Side-chain changes in a minibinder against a Straboviridae macro domain

The target is a macro domain-containing protein from Straboviridae, a family of bacteriophages.

Target sequence: MIIKEIDGDIVQLFREGNKIAHGCNCFHTMGAGVAGQLAKAFPGILKADKTHWPKGDLSKLGNYGSYYKHDAGYCFNLYTQYEPGPNVDYGAIANSFSKLNEMYVTTYSTPEIYIPKIGAGIAGGDWDIISKLINAVTPNLDIIVVNYKAY

Starting binder, 67 residues: MKRKSRKSLEETLKDFQNLLSELFPDYDPNDSSSSSSSSFSSKLPKQSKSLFYFFKKKIKELEEQLK

This is the structural model for those sequences.
């Protein structure tokens, strides 16, 4: 569940060894926003996306992929929309977070996972709805929302 | 020893039922017309339609598990 909100830089948090998650489309495009910043700093994030599923594969929608870098952290690619642009899919947000939570139902510890406001902004979603969905489907995760602080 | 989940299946079902009612206030889940879900969802924006079916599916699964 969302336990707090901070100002920060999700790329730097991943570099520091943390678990992060971010929203992706199903067409291997990470050119803008948080996804673009992550793919630029860590090209392996996009490479993992391209390796796990074909471009435009509908089975990505509502799923997630993972990328681990041993000198950084874990990055979870959540497929929260099919097409790029303002095409958020609330069911895909709920499904992808639910599946991520399932990975941790058998653990005694609750992992901290840093996220941007997934689905808000360019994706065109309503964060009030999205935050309620995340809270409903993540009882085994400690979610920390990261607001990017621009200079 | 601490439990693995913060919520029981019953609490999870309640949360999904409350969210369905909050986000889709015009939907009557107690309507005896089973085709009403199909008709209701056809009126929804694209962004909300998948969410409506997500709740319907999860509520049904949880109800079966609690029998």
């Amino acid at each position: 569940m969302i336990i707090k909100e901070i100002d920060g830089d999700i790329v730097q948090l991943f570099r520091e060894g943390n678990k992060i998650a971010h929203g992706c489309n199903c067409f291997h495009t990470m050119g803008a926003g948080v996804a673009g910043q992550l793919a630029k700093a860590f090209p392996g994030i996009l490479k993992a996306d391209k390796t796990h599923w074909p471009k435009g594969d509908l089975s990505k929608l509502g799923n997630y992929g993972s990328y681990y870098k041993h000198d950084a952290g874990y990055c979870f690619n959540l497929y929260t929309q099919y097409e790029p642009g303002p095409n958020v899919d609330y069911g895909a947000i709920a499904n992808s977070f639910s599946k991520l939570n399932e990975m941790y139902v058998t653990t005694y510890s609750t992992p901290e996972i840093y996220i941007p406001k997934i689905g808000a902004g360019i994706a065109g979603g309503d964060w009030d709805i999205i935050s309620k969905l995340i809270n409903a489907v993540t009882p085994n995760l400690d979610i920390i929302v990261v607001n990017y602080k621009a200079y | 020893m601490k439990r693995k989940s913060r919520k029981s299946l019953e609490e999870t079902l309640k949360d999904f039922q409350n969210l369905l009612s909050e986000l889709f206030p015009d939907y009557d889940p107690n309507d005896s017309s089973s085709s009403s879900s199909s008709s209701f969802s056809s009126k929804l924006p694209k962004q909300s339609k998948s969410l409506f079916y997500f709740f319907k599916k999860k509520i049904k699964e949880l109800e079966e598990q609690l029998k």

The site is largely helical, with target Tyr90 and Ala94 on one stretch and Ile129, Lys132, Leu133, Ala136 and Val137 on another. The binder's first helix meets the second stretch through Phe16, Leu19, Glu22 and Leu23, while its third helix spans both through Gln47, Ser50, Leu51, Phe54 and Phe55. None of these binders has been made or assayed, so all structures and outcomes are predictions. Each mutant is built from, and compared with, the best design so far, called the reference.

1. For p.Lys7Arg with p.Leu51Met, the predicted binding outlook is negative. Binder Met51 keeps the leucine's contacts with target Tyr90 and Leu133 and adds Ile129, but binder Arg7 loses the lysine's faint contacts around target Pro139, and the binder shifts on the site. An extra contact need not mean a better fit, and the starting design remains the reference.

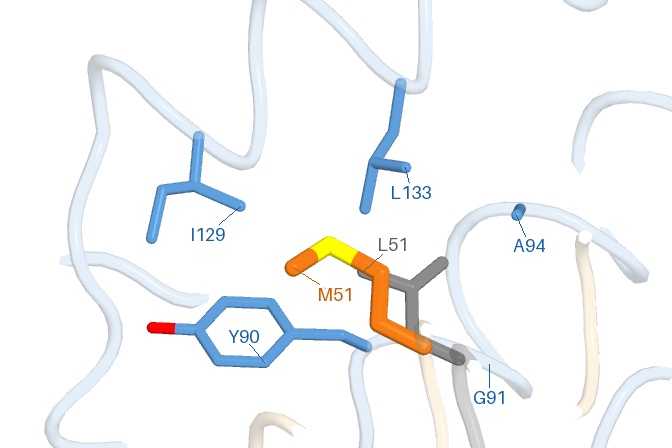
The p.Leu51Met change, with the old side chain gray, the new one orange, and target residues including Tyr90, Ile129 and Leu133 blue. Each close-up shows one of several predicted models, with close polar atoms joined by dashes; the text follows the consensus of the predictions, so the two can differ.

2. The mutant carrying p.Ser50Tyr and p.Leu51Phe is predicted to be less able to bind the target. In the reference, binder Ser50 hydrogen-bonds to target Asp89 and the backbone of Gly91. The mutant cannot be placed reliably, perhaps because two adjacent rings crowd a close approach between the proteins. Neither change is kept.

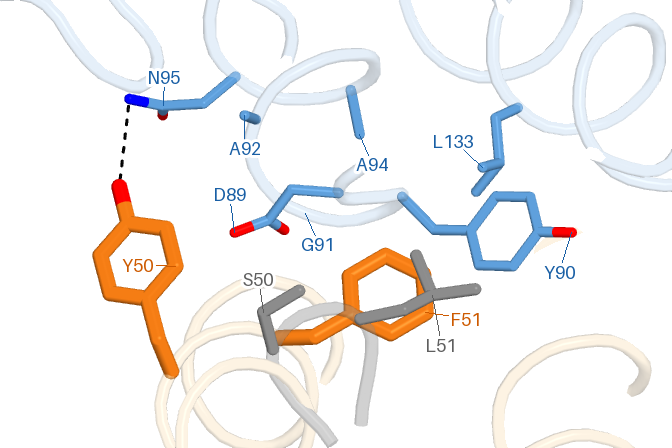
The p.Ser50Tyr and p.Leu51Phe changes beside target Asp89, Tyr90, Gly91 and Leu133.

3. Combining p.Leu19Tyr with p.Phe55His appears to impair modelled binding severely. Binder Leu19 ordinarily rests against target Lys132, and binder Phe55 against target Leu133. Both replacements bring polar groups to positions that were nonpolar, a plausible cost, although the new arrangement is too uncertain to confirm it. The reference stands.

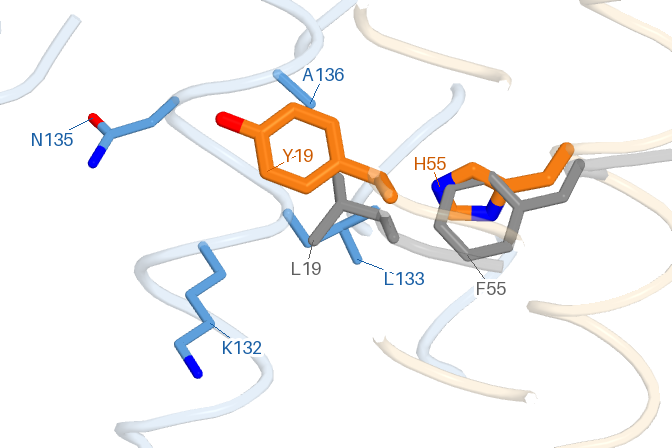
The p.Leu19Tyr and p.Phe55His changes near target Lys132, Leu133 and Ala136.

4. With p.Lys4Arg and p.Leu19Met, computed target engagement is reduced relative to the reference, and the mutant is dropped. Binder Lys4 only grazes target Asn140, and arginine preserves its charge. Suspicion therefore leans toward binder position 19, where flexible methionine may settle against target Lys132 less well than branched leucine, but no dependable structure supports this.

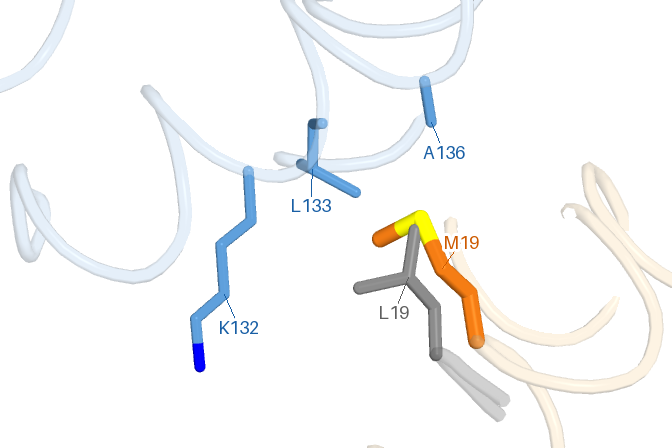
The p.Leu19Met change with target Lys132, Leu133 and Ala136.

5. Together, p.Lys2Asn and p.Lys58Ile are expected to leave the binder holding the target less tightly. The two binder lysines make only glancing contact, with target Tyr108 and Ser98 respectively, and the mutant's placement is unresolved. Both changes remove positive charge, but the contacts do not explain the loss. Both lysines stay.

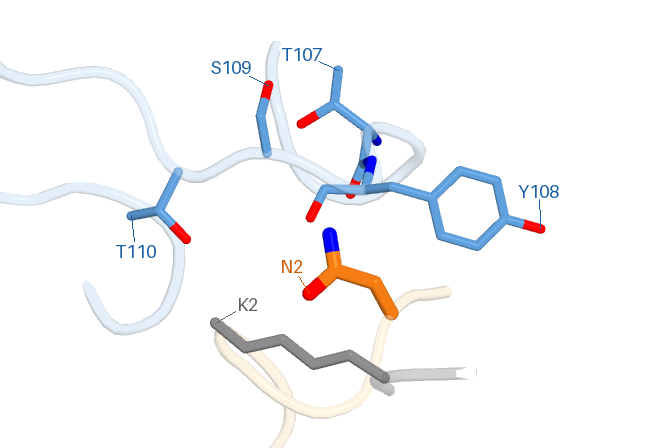
The p.Lys2Asn change, overlaid on the reference pose, near target Thr107, Tyr108 and Thr110.

6. For p.Arg6Glu with p.Leu19Trp, the predicted outlook for binding is strongly negative. One change reverses the charge of a binder residue lying against target Pro139, and the other puts a bulky double ring beside target Lys132. Either could be disruptive, and no clear binding mode emerges to separate them. The reference is unchanged.

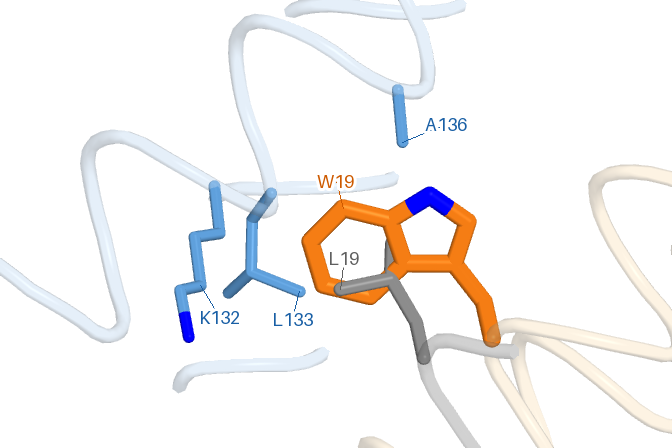
The p.Leu19Trp change beside target Lys132, Leu133 and Ala136.

7. The p.Leu51Lys and p.Lys58Tyr mutant is predicted to be far less able to bind, and is set aside. Binder Leu51 sits against target Tyr90 and Leu133, a hydrophobic setting where lysine would have to shed water from its charged tip. This is a likely penalty, though the complex is uncertain and binder Tyr58 may also contribute.

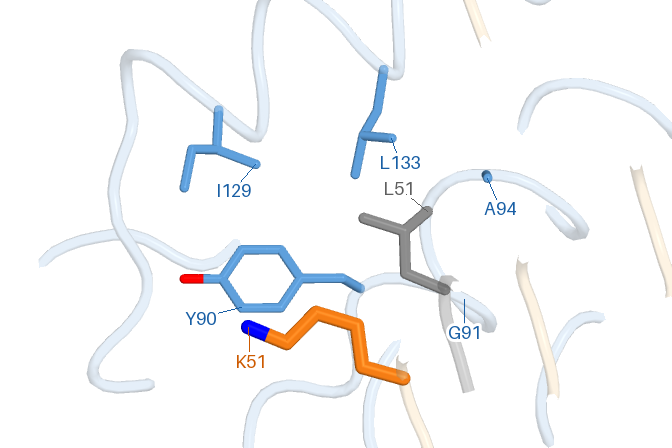
The p.Leu51Lys change among target Tyr90, Ala94, Ile129 and Leu133.

8. Pairing p.Lys4Val with p.Ser50Tyr appears to weaken computed binding greatly, so neither is retained. As in mutant 2, a binder with Tyr50 finds no convincing position on the target. Tyrosine has a hydroxyl, but probably holds it too far out to reproduce serine's hydrogen bonds with target Asp89 and Gly91. The valine's share is unknown.

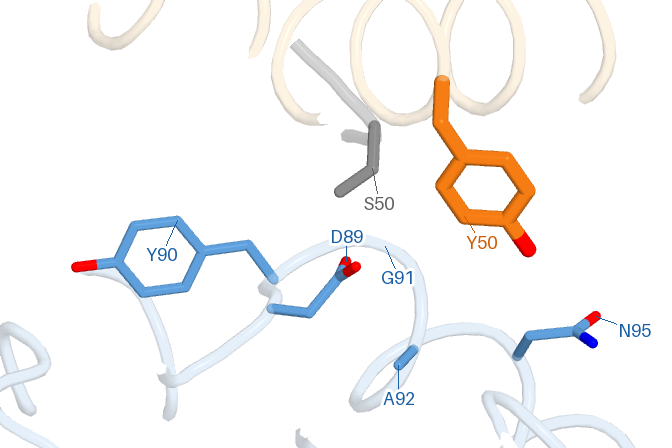
The p.Ser50Tyr change near target Asp89, Tyr90 and Gly91.

9. With p.Lys4Phe and p.Gln47Glu, predicted engagement is greatly improved, and this mutant becomes the reference. Where binder Lys4 only brushed target Asn140, Phe4 lies against target Thr106, Thr107 and Tyr108, and its backbone hydrogen-bonds to Asn140 and the backbone of Val105. Binder Arg3 now touches target Val105 too. Binder Glu47 keeps the contact with target Tyr90, adds Val88, and forms a main-chain hydrogen bond with Tyr90. The ring may anchor a loose binder loop, but the gain belongs to the pair.

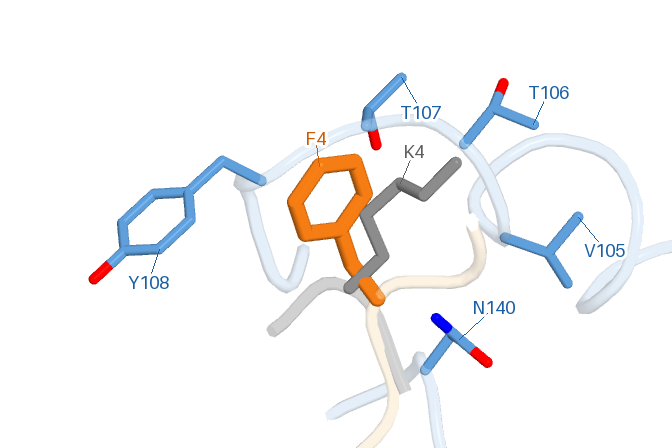
The p.Lys4Phe change with target Val105, Thr106, Thr107, Tyr108 and Asn140.

10. The changes p.Met1Lys and p.Lys7Ile are expected to leave binding about as tight as before. Binder position 1 still touches target Thr106, and binder position 7 still touches the target's own Met1. These contacts seem to accept either charged or nonpolar side chains. With no clear gain, mutant 9 remains the reference.

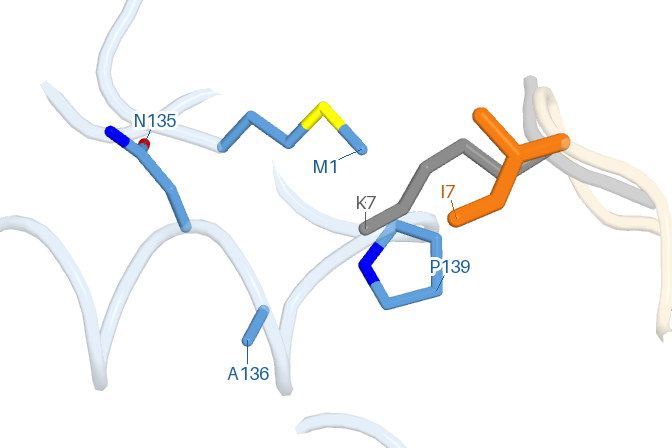
The p.Lys7Ile change near target Met1, Asn135, Ala136 and Pro139.

11. For p.Arg6Met with p.Leu19Phe, the modelled binding outlook is sharply negative. In the reference, binder Arg6 lies against target Met1 and Pro139, hydrogen-bonds to the Pro139 backbone and forms a salt bridge with target Asp142. Methionine can supply neither polar interaction, and a ring at binder position 19 may add to the cost. The mutant lacks a trustworthy bound structure and is discarded.

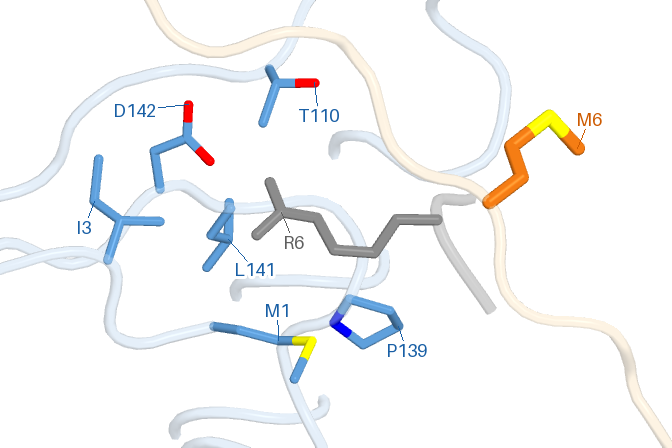
The p.Arg6Met change, overlaid on the reference pose, with target Met1, Pro139 and Asp142.

12. The mutant with p.Phe4Leu and p.Glu47Gln is predicted to be much less able to bind, and its placement is unclear. Leucine may cover target Thr106 to Tyr108 less well than a flat ring, or the charge at binder position 47 may matter. The same two positions change together as in mutant 9, so their effects remain entangled. Binder Phe4 and Glu47 stay.

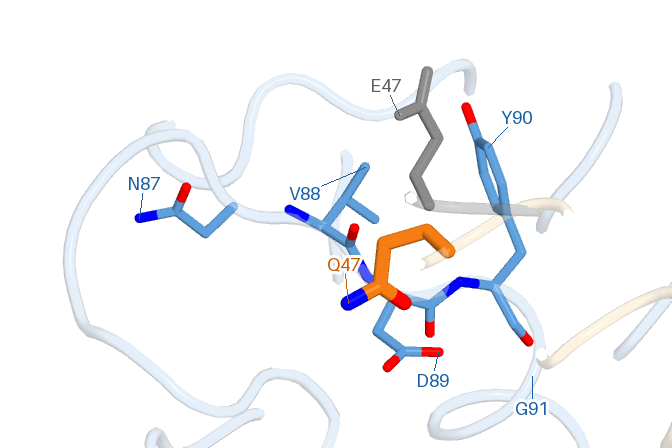
The p.Glu47Gln change, overlaid on the reference pose, near target Asn87, Val88 and Tyr90.

13. Introducing p.Asp15Glu and p.Lys67Gln appears to improve predicted binding, and both are carried forward. Binder Asp15 has no lasting target contact, whereas Glu15, one methylene longer with the same charge, reaches target Ala136. Binder position 67 makes no stable contact in either form. Added reach is thus the likelier explanation, though it is not tested alone.

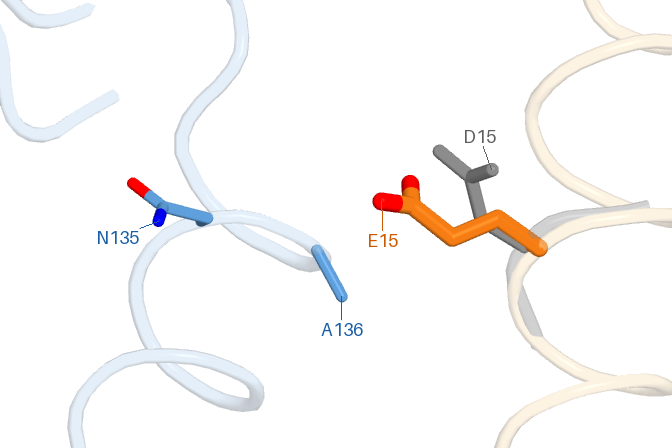
The p.Asp15Glu change beside target Asn135 and Ala136.

14. With p.Leu19Ala and p.Leu51Trp, computed engagement falls far below that of the reference. Alanine removes most of the side chain that meets target Lys132, while tryptophan may overfill the space by target Tyr90, Gly91 and Leu133. Both readings are inferences, since the mutant has no well-defined bound position. The leucines are retained.

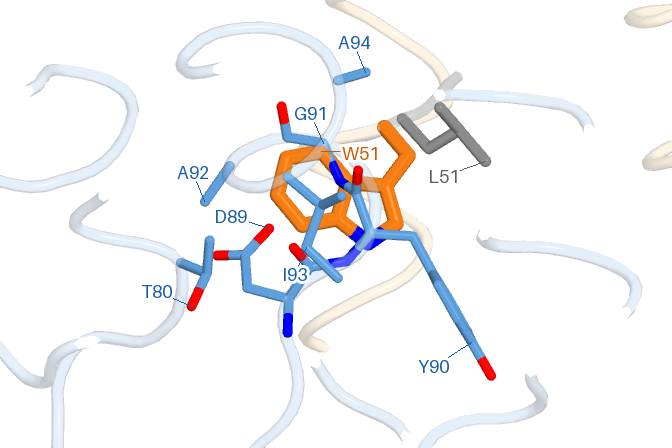
The p.Leu51Trp change, overlaid on the reference pose, near target Tyr90, Gly91 and Ala94.

15. Together, p.Ser36Ala and p.Ser48Phe are expected to leave the binder holding the target more tightly, making this the new reference. Binder Ser48 scarcely reaches target Tyr90, but Phe48 rests against both Tyr90 and Ile129, plausibly burying more hydrophobic surface. Binder position 36 has no persistent target contact before or after, although alanine could help by stabilizing the second helix.

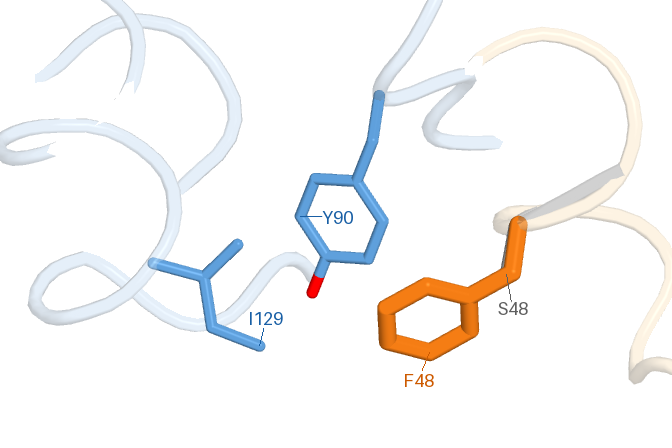
The p.Ser48Phe change with target Tyr90 and Ile129.

16. For p.Arg6Ile with p.Leu51Phe, the predicted binding outlook is strongly negative, and the reference holds. Isoleucine cannot replace binder Arg6's salt bridge to target Asp142 or its hydrogen bond to Pro139. Binder Phe51, also present in mutant 2, may fit poorly beside target Tyr90 and Leu133. The mutant's geometry is uncertain, and the loss cannot be apportioned.

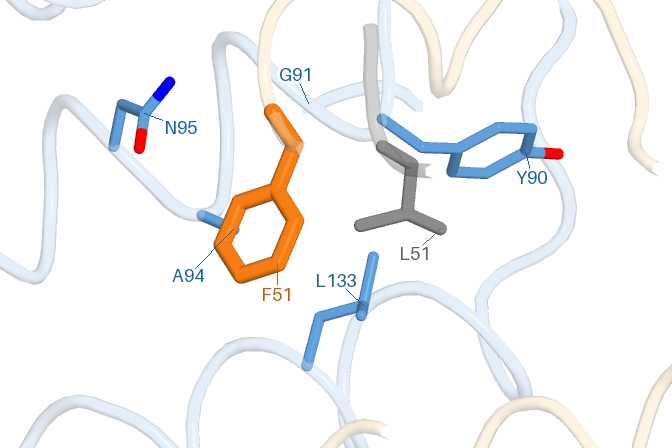
The p.Leu51Phe change among target Tyr90, Gly91, Ala94 and Leu133.

The best design overall is mutant 15, which is predicted to bind far better than the start and has a confidently modelled interface. It carries p.Lys4Phe, p.Asp15Glu, p.Ser36Ala, p.Gln47Glu, p.Ser48Phe and p.Lys67Gln.

Final sequence: MKRFSRKSLEETLKEFQNLLSELFPDYDPNDSSSSASSSFSSKLPKEFKSLFYFFKKKIKELEEQLQ

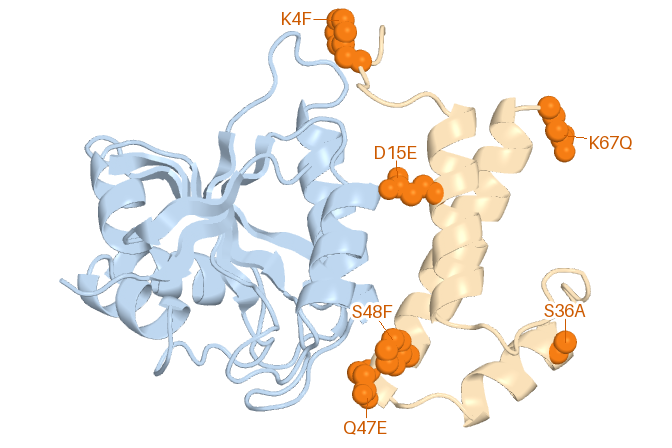
The whole final complex, with the target pale blue, the binder pale orange, and side chains that differ from the start as orange spheres.

The predictions favor a hydrophobic center on the target's helices. Binder Phe48 covers target Tyr90 and Ile129, binder Leu51 meets target Tyr90, Gly91 and Leu133, and binder Leu19 lies against target Lys132. Binder Phe16, Leu23, Phe54 and Phe55 complete this surface, though of these only Phe55 is varied.

Around that center, they favor polar residues of suitable reach. These are a small Ser50 for target Asp89 and Gly91, Glu47 by target Val88 and Tyr90, and Glu15 at target Ala136, alongside the unvaried Glu22 paired with target Lys132. In the binder's N-terminal loop, they favor an aromatic Phe4 against target Thr106 to Tyr108 and a positive Arg6 for target Asp142.

They disfavor replacing binder Leu19 or Leu51, even with similarly sized methionine, putting tyrosine at position 50, or giving up Arg6. Because every mutant carries two changes, these cautions rest on recurring patterns. Overall, the predictions favor keeping the closely fitted leucines and serine while extending contact from positions that only just reach the target.